The binder covers a patch of β-strands and neighbouring loops on an OB-fold nucleic acid binding domain-containing protein from Paracoccus. This surface mixes nonpolar side chains with acidic and other polar groups.

Target sequence: MLYCPLPGRRRHPLHAPADTGAGDWSGFEDELTSLDATITDLALSGRNPSLQVRARDGLNWTIELVSRDRMLSAGLTERLAAPGDAVSVTGRLSRNTSDTHIKALRLTIAGRAFELFPEELAEG

The starting design is a 68-residue helical minibinder: PASQASFRRFFNRFRRELRELQRKRRSEARLRAFFREILRAARREGFRPYRLLLRLRFRVFLRRYRRQ

The predicted pose of the binder on its target:
Amino acid sequence: MLYCPLPGRRRHPLHAPADTGAGDWSGFEDELTSLDATITDLALSGRNPSLQVRARDGLNWTIELVSRDRMLSAGLTERLAAPGDAVSVTGRLSRNTSDTHIKALRLTIAGRAFELFPEELAEG
Amino acid sequence: PASQASFRRFFNRFRRELRELQRKRRSEARLRAFFREILRAARREGFRPYRLLLRLRFRVFLRRYRRQ
Repeated sequence: MLYCPLPGRRRHPLHAPADTGAGDWSGFEDELTSLDATITDLALSGRNPSLQVRARDGLNWTIELVSRDRMLSAGLTERLAAPGDAVSVTGRLSRNTSDTHIKALRLTIAGRAFELFPEELAEG
Repeated sequence: PASQASFRRFFNRFRRELRELQRKRRSEARLRAFFREILRAARREGFRPYRLLLRLRFRVFLRRYRRQ
């Protein structure tokens, strides 16, 4: 069985790791914006950590977070956030004009702030 | 509920005018008045749930405009 190690033989991804763009802002506006909302779902483990939140106007928003390692360094865990919690997001809005998607630089959940990219908040 | 594709077409009708106002360097009051027209049109055409997105897009536009 072991005589033919073909590249990609098990339908695994054959190119760069799924999250090679820590701090990849290419699809996001340069300007900061803020959003207040309520958490509806959390996906803090896995390849693309995110929150789903509902804003005042009733639309669902995707809040893109950071790698698990960066989240742990910022102190953000599932113990500190739950559906129903108020959240304030500071981040960069997706450049796709119809997309309700922000990549977060900072979150405030239940009064506790989490700095996900402190190096990116210096704006001129 | 209006789809993202239909909202994109709706918003693209007004982006050209926003760019023209920027090119002509109209006052912020003029830009805000036009944005109020966008919000009224969104309500009439069934895009009321997109009000927050429109406000956020306009804030980004204004910050960029102020840098010019």

All structures and effects here are computed, so each verdict reflects a modelled interface and not an experiment. Every candidate changes binder residues and is compared with the parent, the best design up to that point.

Binder Leu53, in helix 3, rests against target Trp61 and Ser98. What does Leu53Asn do?

Prediction: The change is deleterious. Asn53 still meets Trp61 but leaves Ser98, and it hydrogen-bonds to the target's Thr97 backbone while binder Arg57 loses its own bond there. The new bond probably cannot repay the lost nonpolar packing.

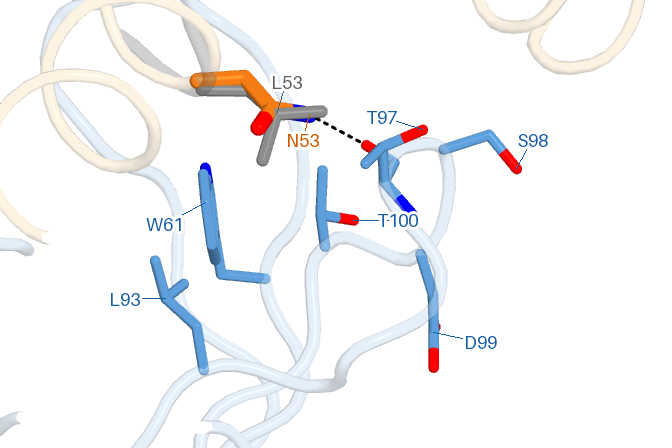
Leu53Asn near target Trp61, Thr97 and Ser98, with the old side chain gray, the new one orange and target residues blue. Each close-up shows one of several predicted models, with close polar atoms joined by dashes; a bond that most other predictions lack is treated as absent in the text.

How does Leu53Tyr fare, placing an aromatic ring where leucine touches target Trp61 and Ser98?

Prediction: This candidate is deleterious. Tyr53 contacts target Trp61 and Thr100, and binder Arg57 gains a salt bridge to target Glu29. However, binder Phe7, Pro49 and Leu52 lose contacts with target Ser98, Leu59 and Asp57, respectively, suggesting that the ring is too bulky.

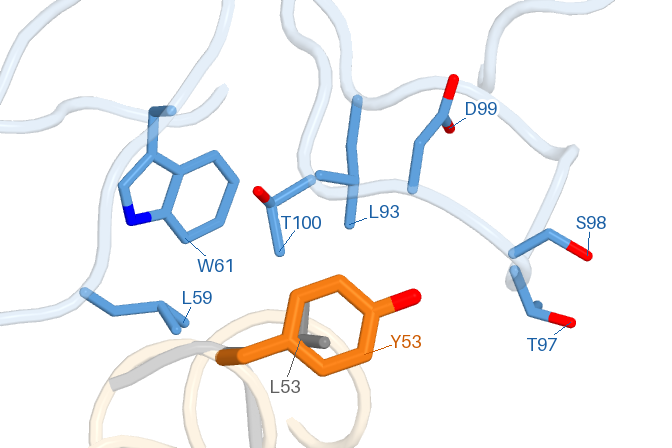
Leu53Tyr with target Leu59, Trp61, Ser98 and Thr100.

Binder Leu56, a turn further along helix 3, also leans on target Trp61. What follows from Leu56Ile?

Prediction: The effect is deleterious, although Ile56 reaches target Thr33 and Leu93 as well as Trp61. The contacts do not explain this, though isoleucine's β-branching may suit the helix less well.

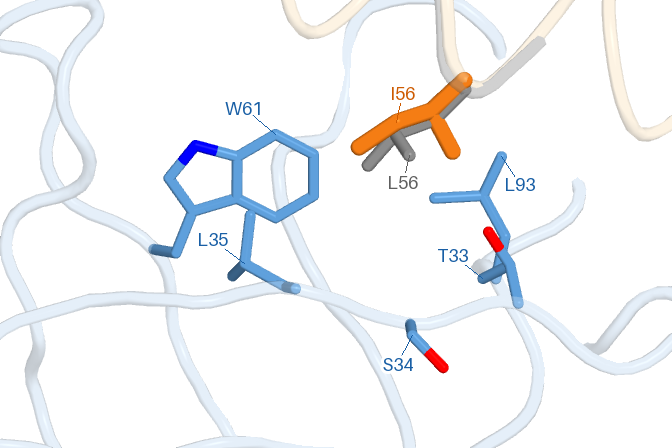
Leu56Ile with target Thr33, Trp61 and Leu93.

In helix 1, binder Phe7 lies against target Ser98. What is the effect of Phe7Glu?

Prediction: It is strongly deleterious. Glu7 makes no lasting target contact. Binder Gln4 loses its hydrogen bond to the Ser98 backbone and binder Arg64 lets go of target Glu31, although binder Phe11 and Leu56 gain contacts. The ring probably helps seat helix 1 in a way a carboxylate cannot.

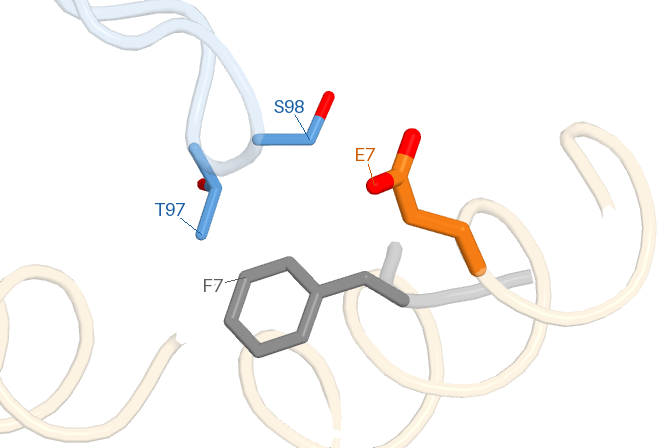
Phe7Glu with target Thr97 and Ser98.

Binder Tyr50, in the loop before helix 3, touches target Leu59, and binder Arg51 forms a salt bridge with target Asp57. What happens with Tyr50Glu/Arg51His?

Prediction: The pair is strongly deleterious, and the model cannot place the binder reliably. Losing the ring, losing the salt bridge and bringing an acid near Asp57 could all contribute, but their effects cannot be separated.

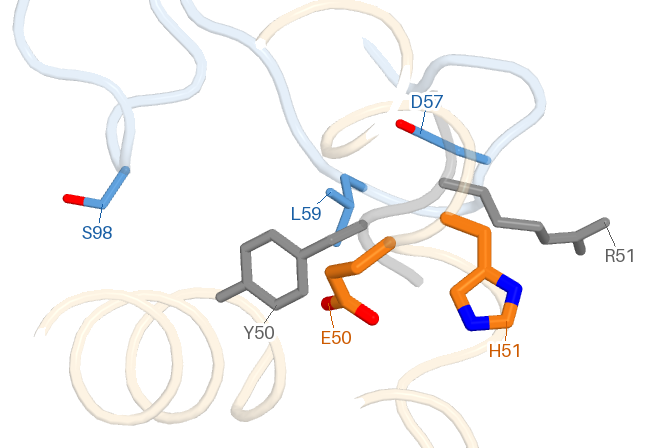
Tyr50Glu/Arg51His with target Asp57, Leu59 and Ser98.

Binder Arg57, in helix 3, lies along target Leu93 and Thr97 and hydrogen-bonds to the backbone of target Ser94, Asn96, Thr97 and Asp99. How does Arg57Ile compare?

Prediction: The change is strongly deleterious, leaving no dependable binding arrangement. Isoleucine has neither arginine's reach nor its side-chain hydrogen-bond donors, so it presumably cannot hold this loop.

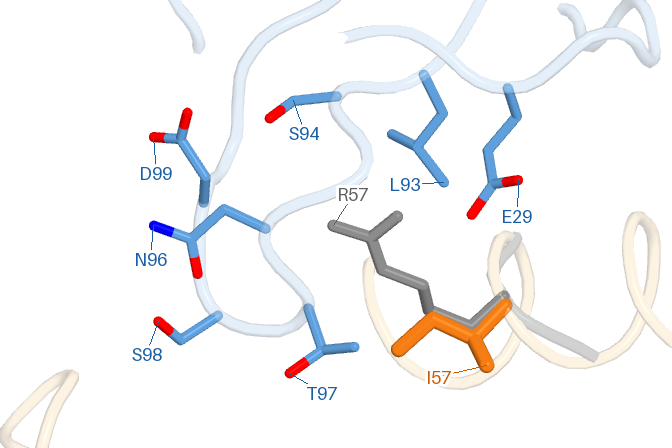
Arg57Ile, overlaid on the parent's pose, with target Leu93, Ser94, Asn96, Thr97 and Asp99.

Binder Asn12, in helix 1, has no persistent target contact, and binder Arg59, in helix 3, only grazes target Ser34. What comes of Asn12Asp/Arg59Glu?

Prediction: This candidate is beneficial and becomes the parent. Neither new residue holds on to the target, so direct contacts do not explain the gain. Reducing the arginine-rich binder's positive charge may ease repulsion within it, but neither change can be credited alone.

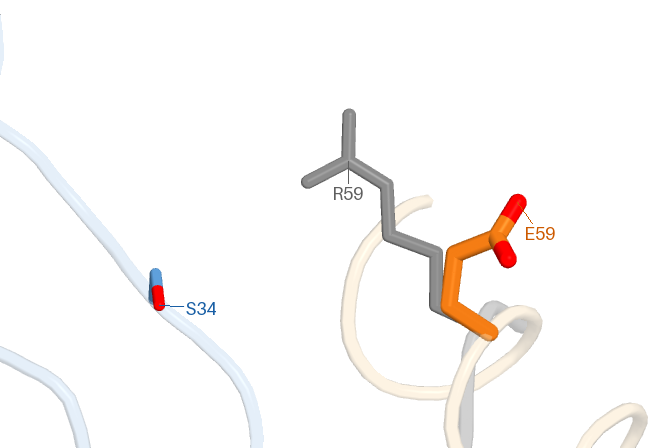
Arg59Glu with target Ser34.

Binder Arg57 engages the target loop running from Ser94 to Asp99, while binder Arg64, later in helix 3, forms salt bridges with target Glu29 and Glu31. What does Arg57Trp/Arg64Phe do?

Prediction: The result is strongly deleterious, with no trustworthy placement of the binder. Aromatic rings are unlikely to reproduce either arginine's polar interactions, though each change's share is unknown.

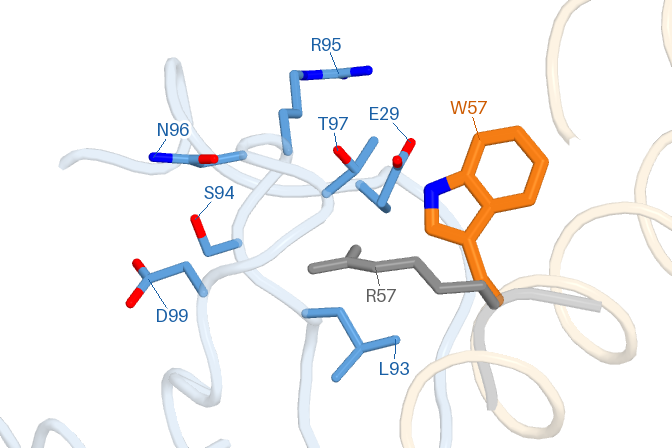
Arg57Trp, overlaid on the parent's pose, with target Glu29, Leu93, Ser94 and Thr97.

Binder Leu53 still touches target Trp61 and Ser98. How does Leu53Asn behave now that the parent carries Asn12Asp/Arg59Glu?

Prediction: It is again deleterious. Asn53 keeps Trp61, loses Ser98 and bonds to the target's Thr97 backbone as binder Arg57 releases it. The preference at this position appears to be local.

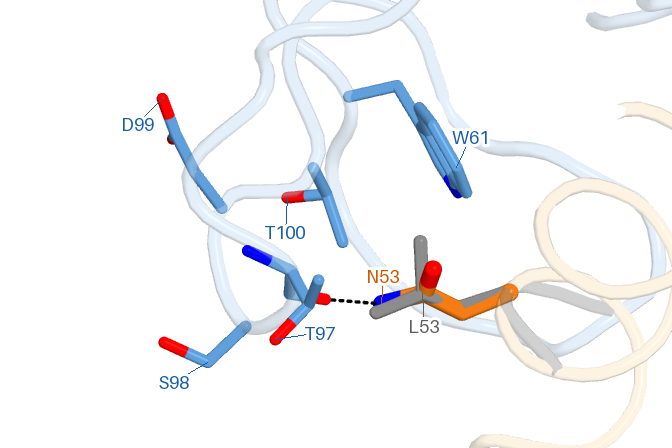
Leu53Asn with target Trp61, Thr97 and Ser98.

What about Leu53Ser, which puts a small hydroxyl side chain in leucine's place beside target Trp61 and Ser98?

Prediction: Serine is strongly deleterious. It retains contact with Trp61, but both it and binder Phe7 lose target Ser98. Taken with asparagine and tyrosine, this suggests a space best filled by a medium-sized nonpolar side chain.

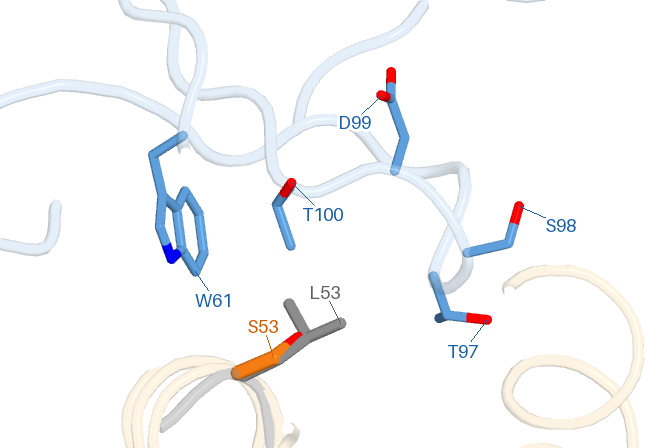
Leu53Ser with target Trp61, Thr97 and Ser98.

In the current parent, binder Leu52, near the start of helix 3, contacts target Trp61. What is the effect of Leu52Glu?

Prediction: The change is beneficial and is carried forward. Glu52 lies against target Leu35, Ala55 and Asp57, with a backbone hydrogen bond to Asp57. Binder Arg51 also gains a backbone bond to Asp57, and binder Arg55 bonds to the target's Ser34 backbone, while binder Arg57 loses its bond to target Asp99. Glutamate may help by reseating this end of the helix, perhaps steadying nearby arginines.

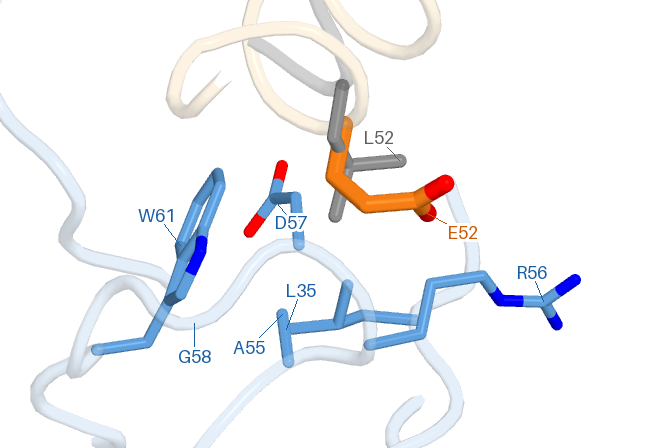
Leu52Glu with target Leu35, Ala55, Asp57 and Trp61.

Binder Arg32, in helix 2, has no lasting target contact, whereas binder Arg57 bonds to the backbone of target Ser94, Asn96 and Thr97. How does Arg32Glu/Arg57Gln fare?

Prediction: The combination is strongly deleterious. Glu32 stays clear of the target, and Gln57 touches only target Leu93. Binder Gln4 and Phe7 lose target Ser98, and binder Arg8 loses target Asn96. The shorter, uncharged Gln57 is the likelier cause, although it is not tested alone.

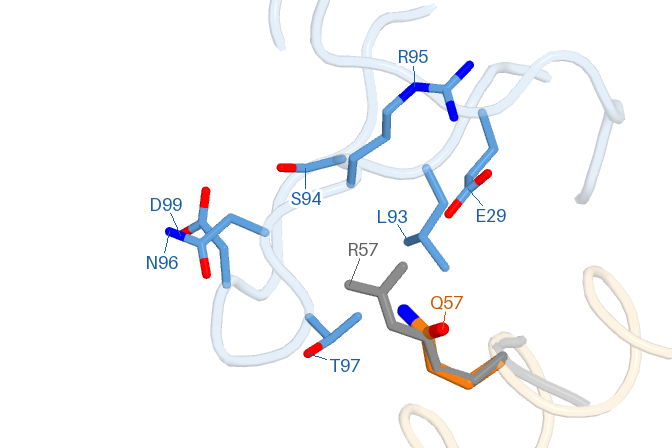
Arg57Gln with target Leu93, Ser94, Asn96 and Thr97.

Binder Phe11, in helix 1, sits against target Thr97. What follows from Phe11Trp?

Prediction: The change is neutral, so the parent stays. Trp11 keeps the Thr97 contact, while contacts shift around target Asp57 and binder Arg67 loses its packing against target Glu31. There seems to be room for a larger ring but no reward for it.

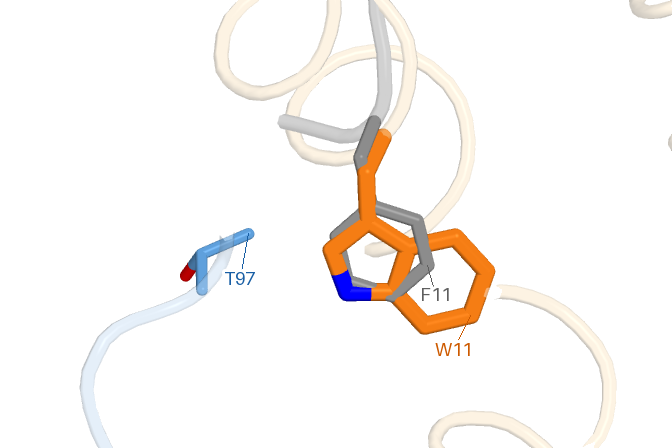
Phe11Trp with target Thr97.

Binder Arg55, in helix 3, now hydrogen-bonds to the backbone of target Ser34. What does Arg55Asn do?

Prediction: It is strongly deleterious. Asn55 has no stable target contact, and binder Arg51 and Glu52 loosen their hold on target Asp57, although binder Arg57 regains target Asp99. Asparagine is probably too short to reach the strand carrying Ser34.

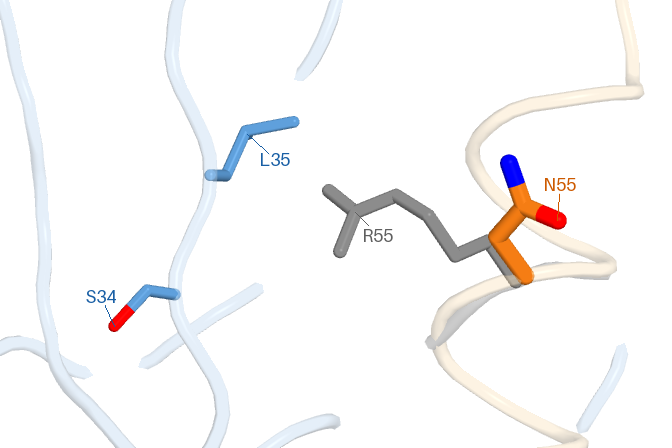
Arg55Asn with target Ser34 and Leu35.

Binder Phe11 contacts target Thr97, and binder Arg48, in the loop before helix 3, just brushes target Asp57. What happens with Phe11Tyr/Arg48Leu?

Prediction: The pair is neutral and is not kept. Tyr11 still meets Thr97 and Leu48 remains marginal, though binder Arg15 and Arg51 lose hydrogen bonds to target Thr97 and Asp57, respectively. The retained ring and the peripheral location of position 48 probably explain the tolerance.

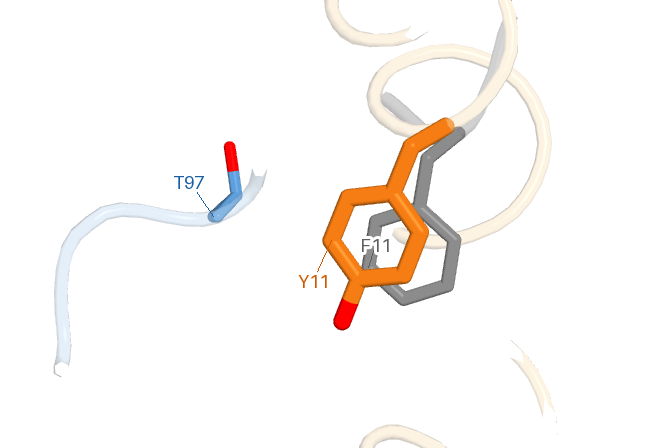
Phe11Tyr with target Thr97.

Binder Tyr50 rests on target Leu59, and binder Arg64 pairs with target Glu29 and Glu31. How does Tyr50Arg/Arg64Tyr compare?

Prediction: The exchange is strongly deleterious, and the modelled docking becomes unreliable. It removes a ring from a nonpolar contact and a positive charge from an acidic patch, and either loss could be responsible.

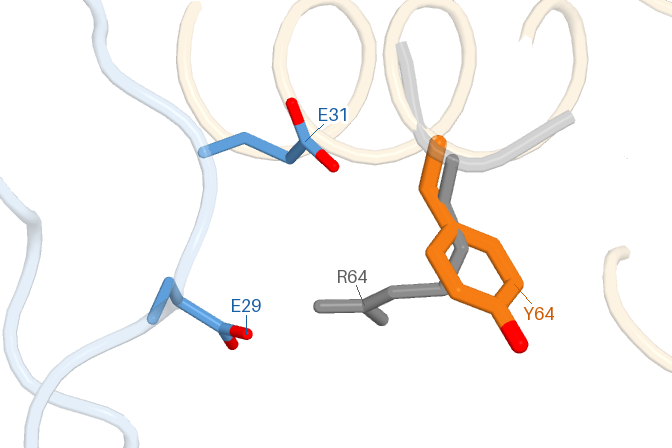
Arg64Tyr with target Glu29 and Glu31.

What is the effect of Arg64Asn alone, at the binder position that forms salt bridges with target Glu29 and Glu31?

Prediction: This change is strongly deleterious. Asn64 only skims Glu31, the salt bridges disappear, and binder Glu52 loses packing against target Asp57. The acidic patch appears to need a long, positive side chain, consistent with the paired candidates that place rings here.

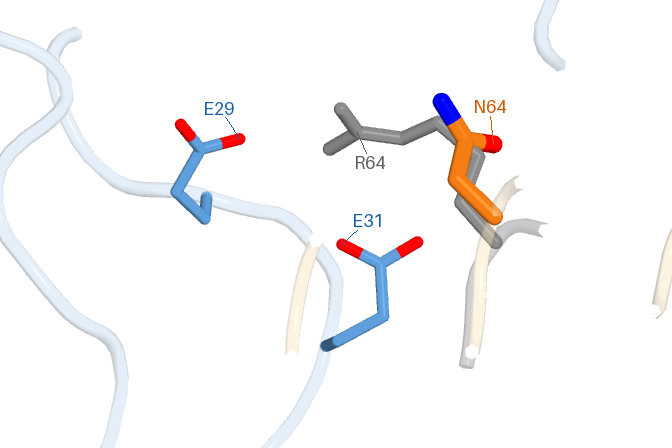
Arg64Asn with target Glu29 and Glu31.

Binder Arg48 makes only glancing contact with target Asp57. What comes of Arg48Lys?

Prediction: The effect is neutral, and the parent is retained. Lys48 is just as loosely associated with Asp57. As with leucine earlier, the side chain here seems to contribute little.

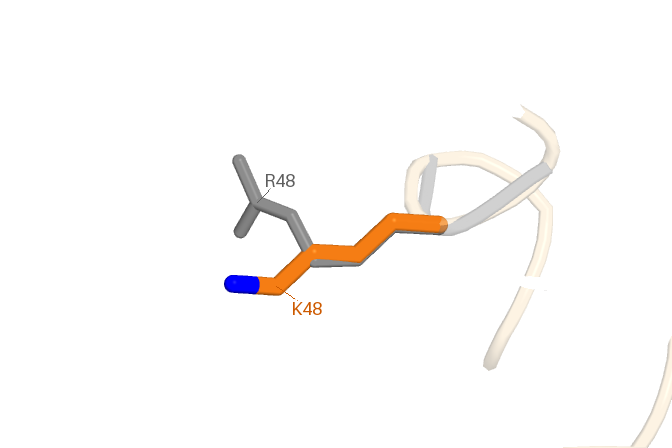
Arg48Lys, with no target residue close enough to be drawn.

Binder Tyr50 touches target Leu59, and binder Arg55 bonds to the target's Ser34 backbone. How does Tyr50His/Arg55Ser fare?

Prediction: The candidate is strongly deleterious. His50 keeps the Leu59 contact, but Ser55 no longer engages the target. Binder Gln4, Arg15 and Arg67 also lose contacts, while binder Arg57 regains target Asp99. The resemblance to Arg55Asn points toward position 55, without ruling out a cost from His50.

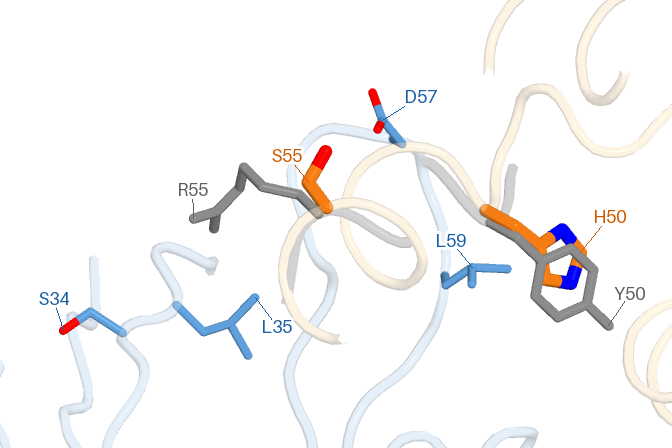
Tyr50His/Arg55Ser with target Ser34, Leu35, Asp57 and Leu59.

The best design overall carries Asn12Asp/Leu52Glu/Arg59Glu. It is predicted to be far better than the starting design, with a confidently modelled interface.

Final sequence: PASQASFRRFFDRFRRELRELQRKRRSEARLRAFFREILRAARREGFRPYRELLRLRFEVFLRRYRRQ

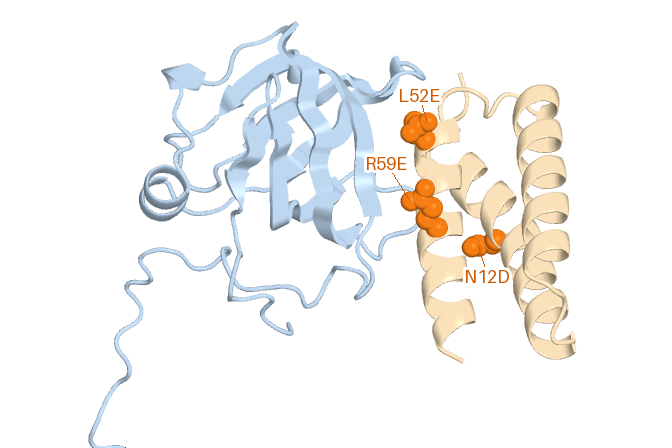
The final complex, with the target pale blue, the binder pale orange and side chains that differ from the start as orange spheres.

The predictions favor a binder whose helix 3 presents long, positive side chains at specific sites. Binder Arg57 holds the target backbone at Ser94, Asn96 and Thr97, Arg55 reaches the backbone of target Ser34, and Arg64 pairs with target Glu29 and Glu31. Binder Arg63 and Arg67 also contact Glu31 but remain untested.

Against target Trp61, leucine is favored at binder positions 53 and 56, while position 52 does better with glutamate beside target Leu35, Ala55 and Asp57. In helix 1, the predictions favor Phe7 against target Ser98 and accept phenylalanine, tyrosine or tryptophan at position 11 against target Thr97. Binder Tyr50 is worth keeping on target Leu59, though it is only ever changed alongside another residue. Position 48 is permissive, and acids at positions 12 and 59 are favored as a pair.

The changes to avoid are shorter or uncharged replacements for binder Arg55, Arg57 and Arg64, polar or bulky residues at 53, isoleucine at 56 and an acid at 7.